Mutating a minibinder against a YgiT-type zinc finger protein

The binder covered a surface made of a cysteine-bearing loop, neighbouring strands and one face of a helix, mixing aromatic and aliphatic side chains with charged ones. The target was a YgiT-type zinc finger domain-containing protein from unclassified Bacteroidota, possibly just one domain of it. All structures and outcomes here were model predictions, untested by experiment.

Target sequence: MNGPTTSRNDADSSAACPYCPVGTLKPGTTTEVYERGGVTLVVKDIPAEVCWACGEAVTTEETVGRLEEMIAETERGGMGTGVRHFEPTTSASPAAA

Starting binder, 81 residues: DLFEKSILFHKLARQALEEIRRKKRQGASDEELMRIVEEYMKELRRIAEEMKSDPYLGAIALNNAEIIYRNLRLKALFAAQ

In silico complex, binder last:
């Protein structure tokens, strides 16, 4: 599962928080409210790593890109407020199952 | 020294996050928010470059700077709060 046993590198889920010196990131989810162009979109179940100490959630580049797509779709539709669950791409990544 | 640079890096990263949230609540424009993000990122990246005296720590700091940028940008441009 891990490479050579390093004290802090098991699955990168133990990575230090970029915002605080004491916390580490743990796998989890977050809910965020986005507003753009007069449209409000609530997205639930966003995959994130969450710091146990400061509570900040950070997301991967892939997840941010998908969020931007979802926001843009909502913006083009012209809806005032929407509530959606995060929907990953239909990526065939090796570990997607 | 590298320890002091790491401490400064974390302080600036947290300050950036808190300032973006505060300015957003105050109604700052997307352009103003992104200017603030870019100014903080200049300093964070500069500190990370200085940490390259240890290539391992430098690589970690540069990666963390990019993680911070992605999340600050998302909050600045898209977050409601």
């Amino acid at each position: 599962m891990n490479g050579p046993t390093t004290s802090r590198n098991d699955a990168d889920s133990s990575a230090a928080c970029p915002y605080c010196p004491v916390g580490t990131l743990k796998p989890g989810t977050t809910t965020e409210v986005y507003e753009r162009g007069g449209v409000t979109l609530v997205v639930k179940d966003i995959p994130a790593e969450v710091c146990w100490a400061c509570g900040e959630a950070v997301t991967t580049e892939e997840t941010v890109g998908r969020l931007e797509e979802m926001i843009a779709e909502t913006e083009r539709g012209g809806m005032g407020t929407g509530v959606r669950h995060f929907e990953p791409t239909t990526s065939a990544s090796p570990a997607a199952a | 020294d590298l320890f002091e640079k790491s401490i400064l890096f974390h302080k600036l990263a947290r300050q950036a996050l808190e300032e973006i949230r505060r300015k957003k609540r105050q109604g700052a424009s997307d352009e103003e928010l992104m200017r603030i993000v870019e100014e903080y990122m200049k300093e964070l990246r500069r500190i990370a470059e200085e940490m390259k005296s240890d290539p391992y720590l430098g690589a970690i700091a540069l990666n963390n700077a990019e993680i911070i940028y992605r999340n600050l940008r998302l909050k600045a441009l898209f977050a409601a709060q």

Binder helix 1 lay against the target loop from C17 to P21, and helix 3 ran from that loop across target V58 to Y34 and the target helix. Each step mutated the parent, the best design up to that point, and was compared with it. Below, target residues are marked as such, and all others are the binder's.

In step 1, with H10→L installed in helix 1, the binder was predicted to be about equivalent to the parent, which was retained. Leucine kept the histidine's packing on target P18 through P21 but could not hydrogen bond to the target C17 backbone. R14 gained a bond to the target Y19 backbone, perhaps compensating.

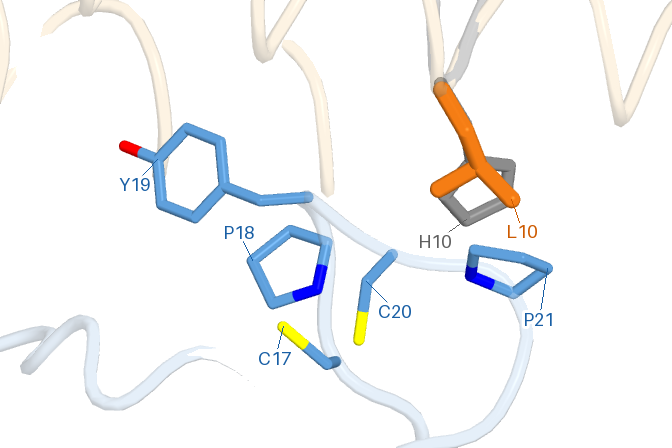
H10→L beside target C17 to P21, with the old side chain gray, the new one orange and target residues blue. Each close-up shows one of several predicted models, with close polar atoms joined by dashes; some don't hold up in repeat predictions, and the text doesn't count them.

Step 2 combined D30→I, I67→T and N71→I, and the variant bound far less favorably in the model and was dropped. No reliable pose emerged. In the parent, D30 on helix 2 formed a salt bridge with target R36, while on helix 3, I67 rested on target V58 and N71 grazed target Y19 and A57. Losing the charge pair may have hurt, but the three effects could not be separated.

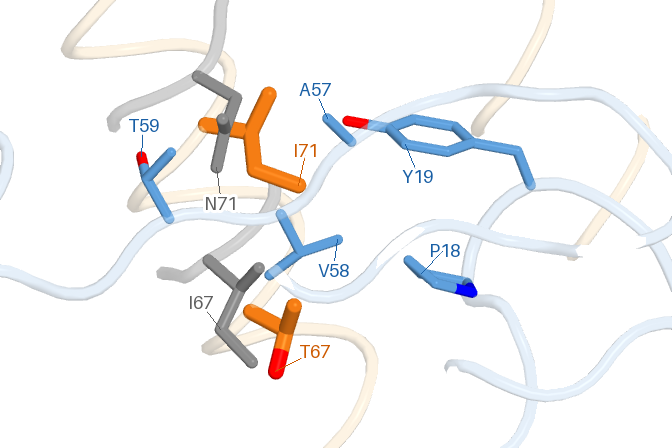
N71→I and I67→T near target Y19, A57 and V58.

Once I67→L, N71→Q and A80→W were in the sequence at step 3, predicted affinity was lower, and the parent stayed. L67 and Q71 both touched target V58, and L67 also reached target P18. Near the C-terminus, tryptophan lay against target E32 and lacked alanine's backbone hydrogen bond to target V33. F78 also lost its backbone bond to target E35, so a loosened grip on that strand was a plausible cause.

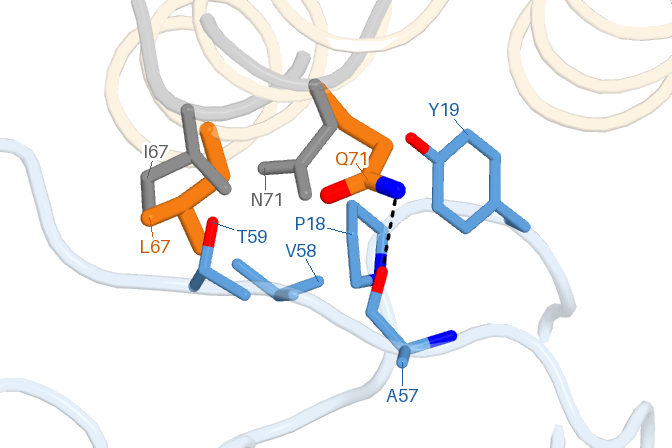
N71→Q and I67→L near target P18, Y19 and V58.

For the A13→L variant of step 4, computed binding strength shrank sharply, and the mutation was discarded. Alanine in helix 1 had sat directly against target Y19, and with leucine the complex could not be placed with confidence. The space beside the ring probably had little room for more than a methyl group.

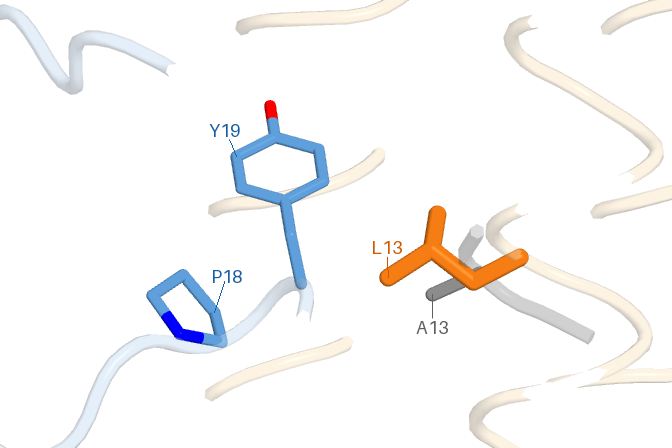
A13→L beside target P18 and Y19.

With L74→M installed in helix 3 at step 5, the design was predicted to be a superior binder and became the parent. Leucine had touched target Y34 and V64. Methionine kept both and added target L67 and E68, suggesting that a longer, flexible, unbranched side chain fitted better between strand and helix.

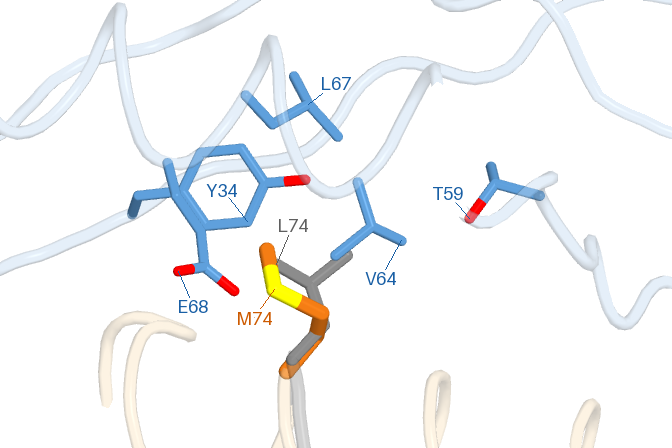
L74→M among target Y34, V64, L67 and E68.

Step 6 brought R46→K, D54→S and F78→Y, and the modelled variant bound more favorably, so all three were carried forward. Position 46 in helix 2 and position 54 in a loop made no lasting target contact before or after. Tyrosine kept phenylalanine's packing on target Y34, R36, E68 and I71 and its backbone bond to target E35, while the new hydroxyl bonded to target E68. A80 also gained contact with target E35. The hydroxyl was an attractive explanation, though it was not tested alone.

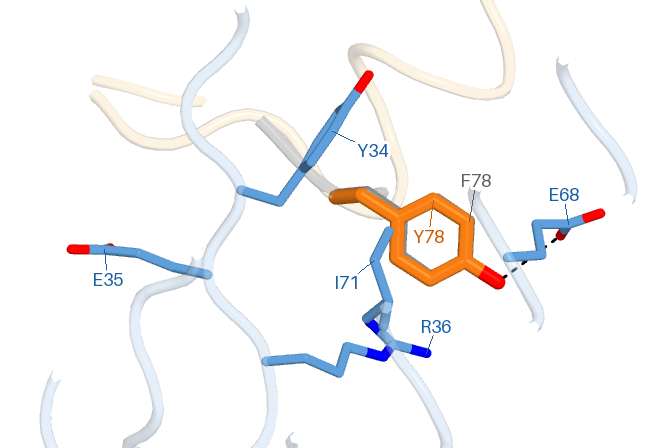
F78→Y among target Y34, R36, E68 and I71.

Once F9→S, M74→Q and K75→Q were introduced in step 7, expected affinity was far lower, and none was kept. The model found no dependable pose. F9 and K75 had only brushed the target, whereas M74 had been well packed. A polar amide in that largely greasy site may have been costly, although losing F9 could also have disturbed helix 1.

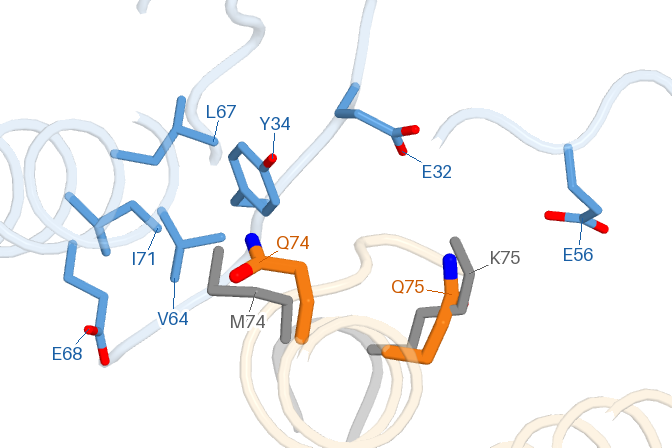
M74→Q and K75→Q laid onto the parent's pose, near target E32, Y34, E56 and V64.

For step 8's N64→K, I67→D and A80→V, predicted binding strength persisted at about the same level, leaving the parent in place. In helix 3, lysine added target A16 to asparagine's contact with target P18, and aspartate still touched target V58. Valine preserved the backbone bond to target V33 and traded target E35 for Y34. These positions seemed tolerant, unless gains and losses cancelled.

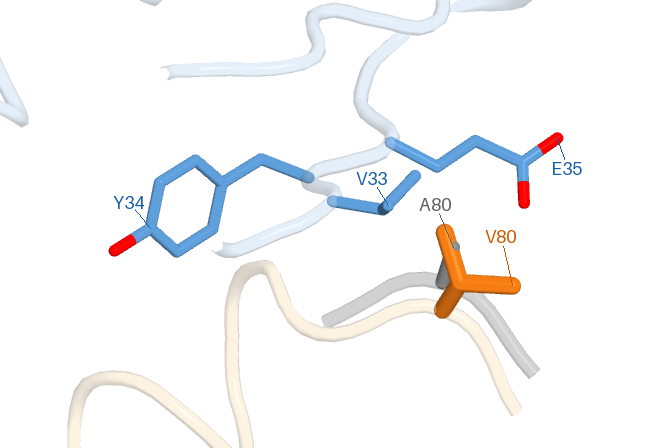
A80→V beside target V33, Y34 and E35.

With I7→E, I47→L and Y78→F installed at step 9, the binder was computed to be far inferior and was set aside. Positions 7 and 47 stayed off the interface. Phenylalanine lost the bonds to target E68 and E35 and moved toward target E32, V33 and L67, while M74 left target Y34 and E68. This fitted an anchoring role for the hydroxyl, but earlier parents had managed with F78, so the other two mutations may have contributed through the binder's fold.

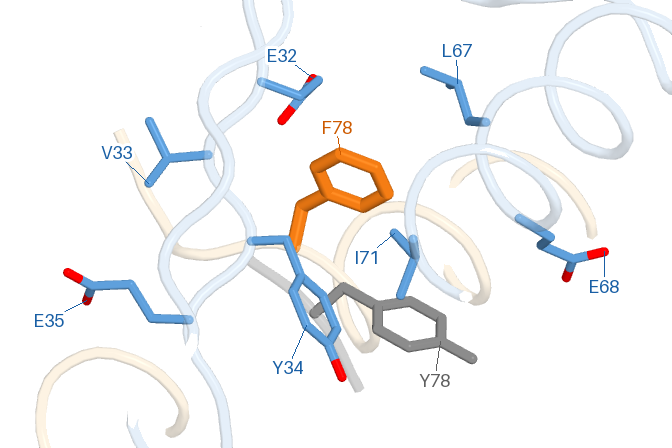
Y78→F among target E32, V33, Y34, L67 and E68.

Step 10 made A13→G, R70→M and A79→Q, and the variant bound less favorably in the model, so the parent stood. Glycine nearly lost touch with target Y19. In helix 3, methionine lay on target E61 and V64 but could not replace arginine's hydrogen bond to the target T59 backbone. Q79, in the tail, gained bonds to target E32 and the V33 backbone, which apparently did not offset the losses.

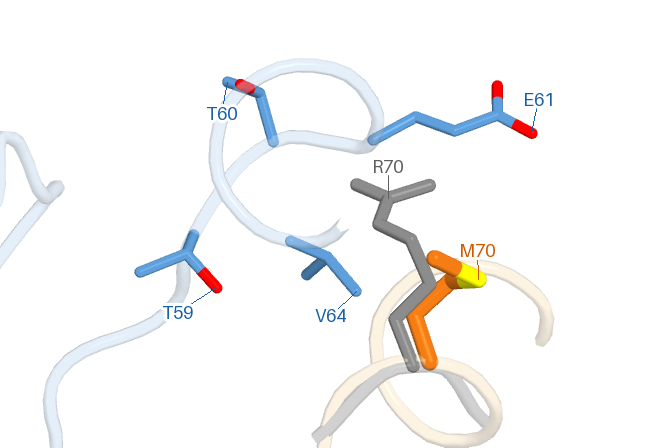
R70→M beside target T59, T60, E61 and V64.

Once M74→I was in place at step 11, predicted affinity was much lower, and methionine was retained. Isoleucine still touched target Y34, V64 and L67, losing only target E68. That small difference hardly explained so large a drop, though branching close to the backbone may have fitted poorly.

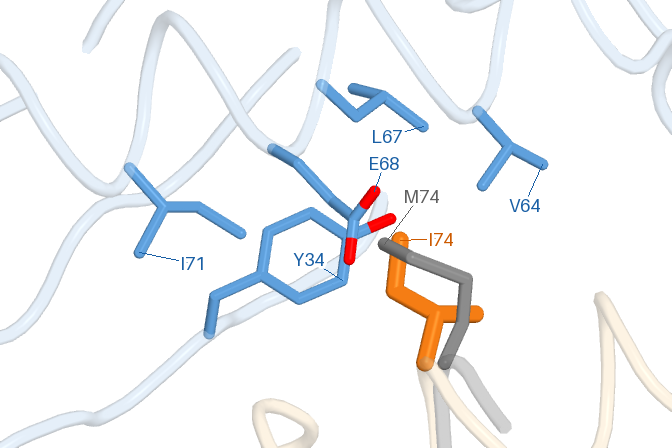
M74→I among target Y34, V64, L67 and E68.

For step 12's H10→Q, I68→V and A80→P, computed binding strength grew, and the variant became the parent. H10 had by then only been packing on the target loop. Glutamine kept that packing and hydrogen bonded to the backbone of target C17 and C20, a good use of a flexible amide. Valine in helix 3 kept target Y19 but gave up P18. Proline stayed on target V33 and E35, without alanine's backbone bond. The glutamine bonds were a likely source of the gain, but no variant isolated them.

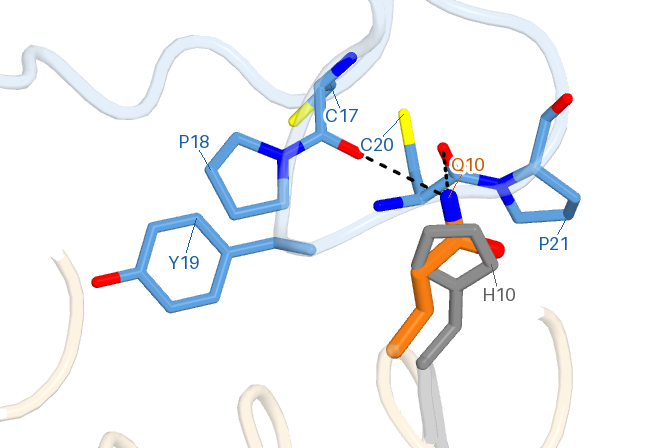
H10→Q against target C17 to P21.

With P80→N installed in step 13, the binder was predicted to be far inferior, and proline stayed. Both residues touched target V33 and E35, so the contacts offered no explanation. Since alanine and valine had also served here, a small nonpolar side chain may have mattered more than rigidity alone.

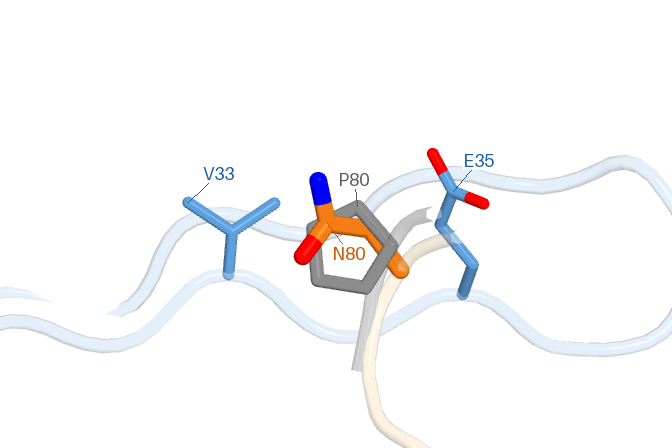
P80→N beside target V33 and E35.

Step 14 joined A13→F, R70→T and M74→W, and the variant bound far less favorably in the model and was dropped. No trustworthy pose remained. Large rings replaced side chains fitted against target Y19 and Y34, and threonine was probably too short for arginine's bond to target T59. Any of these could have been responsible.

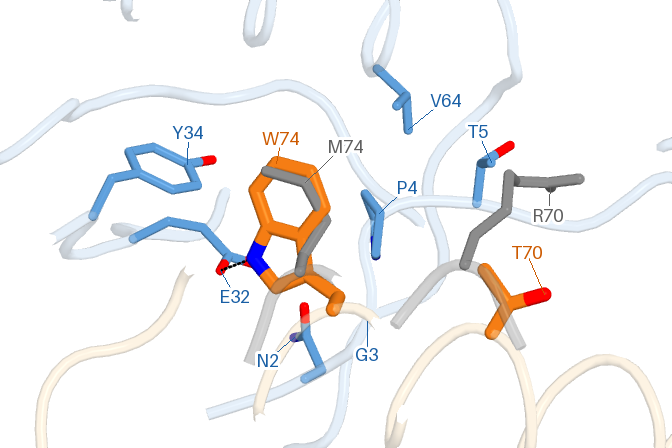
M74→W and R70→T with target E32, Y34, V64 and N2 to T5.

Once A13→L, R21→Q and R70→H were in the sequence at step 15, expected affinity was far lower, and the parent was kept. Leucine touched target P18 as well as Y19, but Q10 lost target P18 and V68 lost target Y19, consistent with crowding. Glutamine in helix 1 gave up the salt bridge to target E56, and histidine kept only target E61 of arginine's partners. A13→L had already been damaging alone, so the cost of losing the arginines remained uncertain.

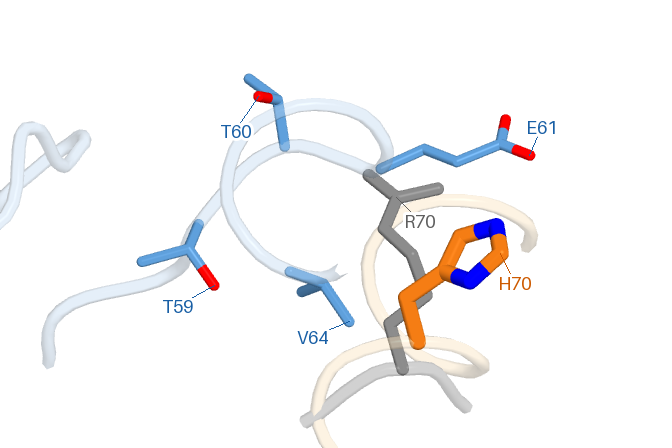
R70→H beside target T59, T60, E61 and V64.

For the Y78→R variant of step 16, predicted binding strength shrank greatly, and tyrosine was retained. Arginine lost the ring's contacts except target R36, where it put two positive charges together. The binder shifted, breaking the R73 salt bridge to target E68 and the Q10 bond to target C17. Repulsion and lost aromatic packing probably both contributed.

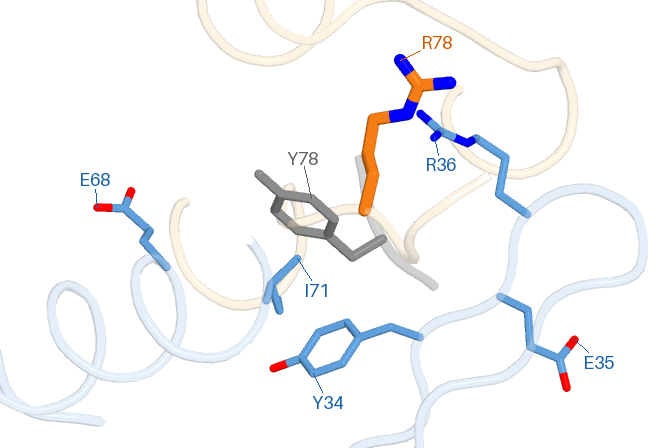
Y78→R near target Y34, R36 and E68.

With Y78→R, A79→G and P80→I installed at step 17, the binder was again computed to be far inferior and was not kept. R78 sat beside target R36, positions 79 and 80 came away from the target strand, and the pose moved, taking M74 off target Y34. The tail mutations did not rescue the arginine.

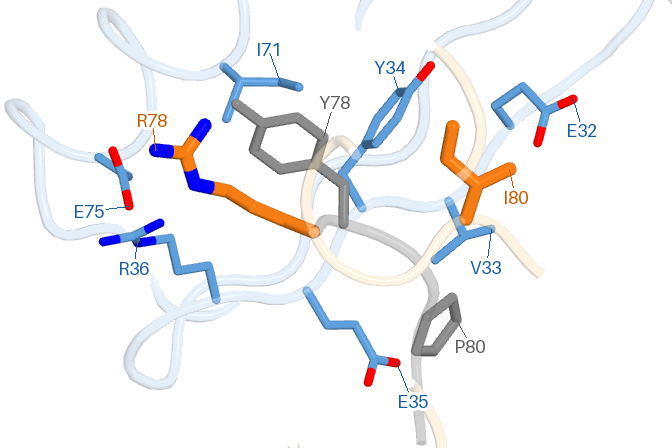
Y78→R and P80→I near target V33, E35 and R36.

The best design came from step 12 and carried H10→Q, R46→K, D54→S, I68→V, L74→M, F78→Y and A80→P. It was predicted to bind far better than the starting design, with a confidently modelled interface.

Final binder: DLFEKSILFQKLARQALEEIRRKKRQGASDEELMRIVEEYMKELRKIAEEMKSSPYLGAIALNNAEIVYRNLRMKALYAPQ

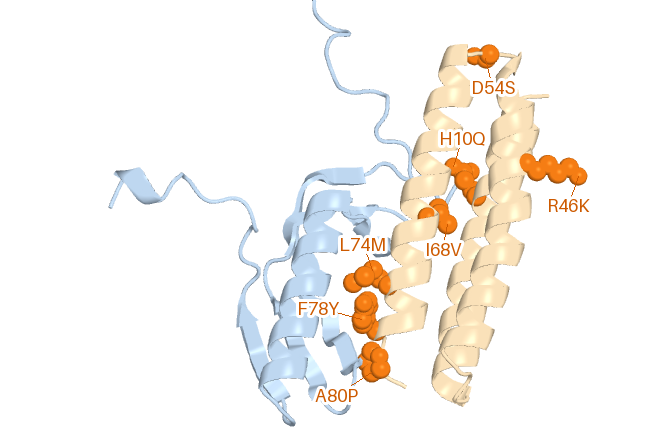
The final complex, with the target pale blue, the binder pale orange and side chains that differ from the start as orange spheres.

The predictions favored a binder that held two patches. At the target's cysteine loop, they favored alanine at 13 against target Y19 and, less certainly, glutamine at 10 to bond to the backbone. Between the target's strand and helix, they favored flexible, nonpolar methionine at 74 and an aromatic ring at 78, probably best as tyrosine bonded to target E68, followed by a small nonpolar residue at 80. Around these patches, the best design kept R21, D30 and R73 paired with target E56, R36 and E68, and R70 bonded to target T59, though none was tested alone. The predictions argued against bulk at 13, isoleucine at 74, asparagine at 80 and a positive charge at 78 beside target R36.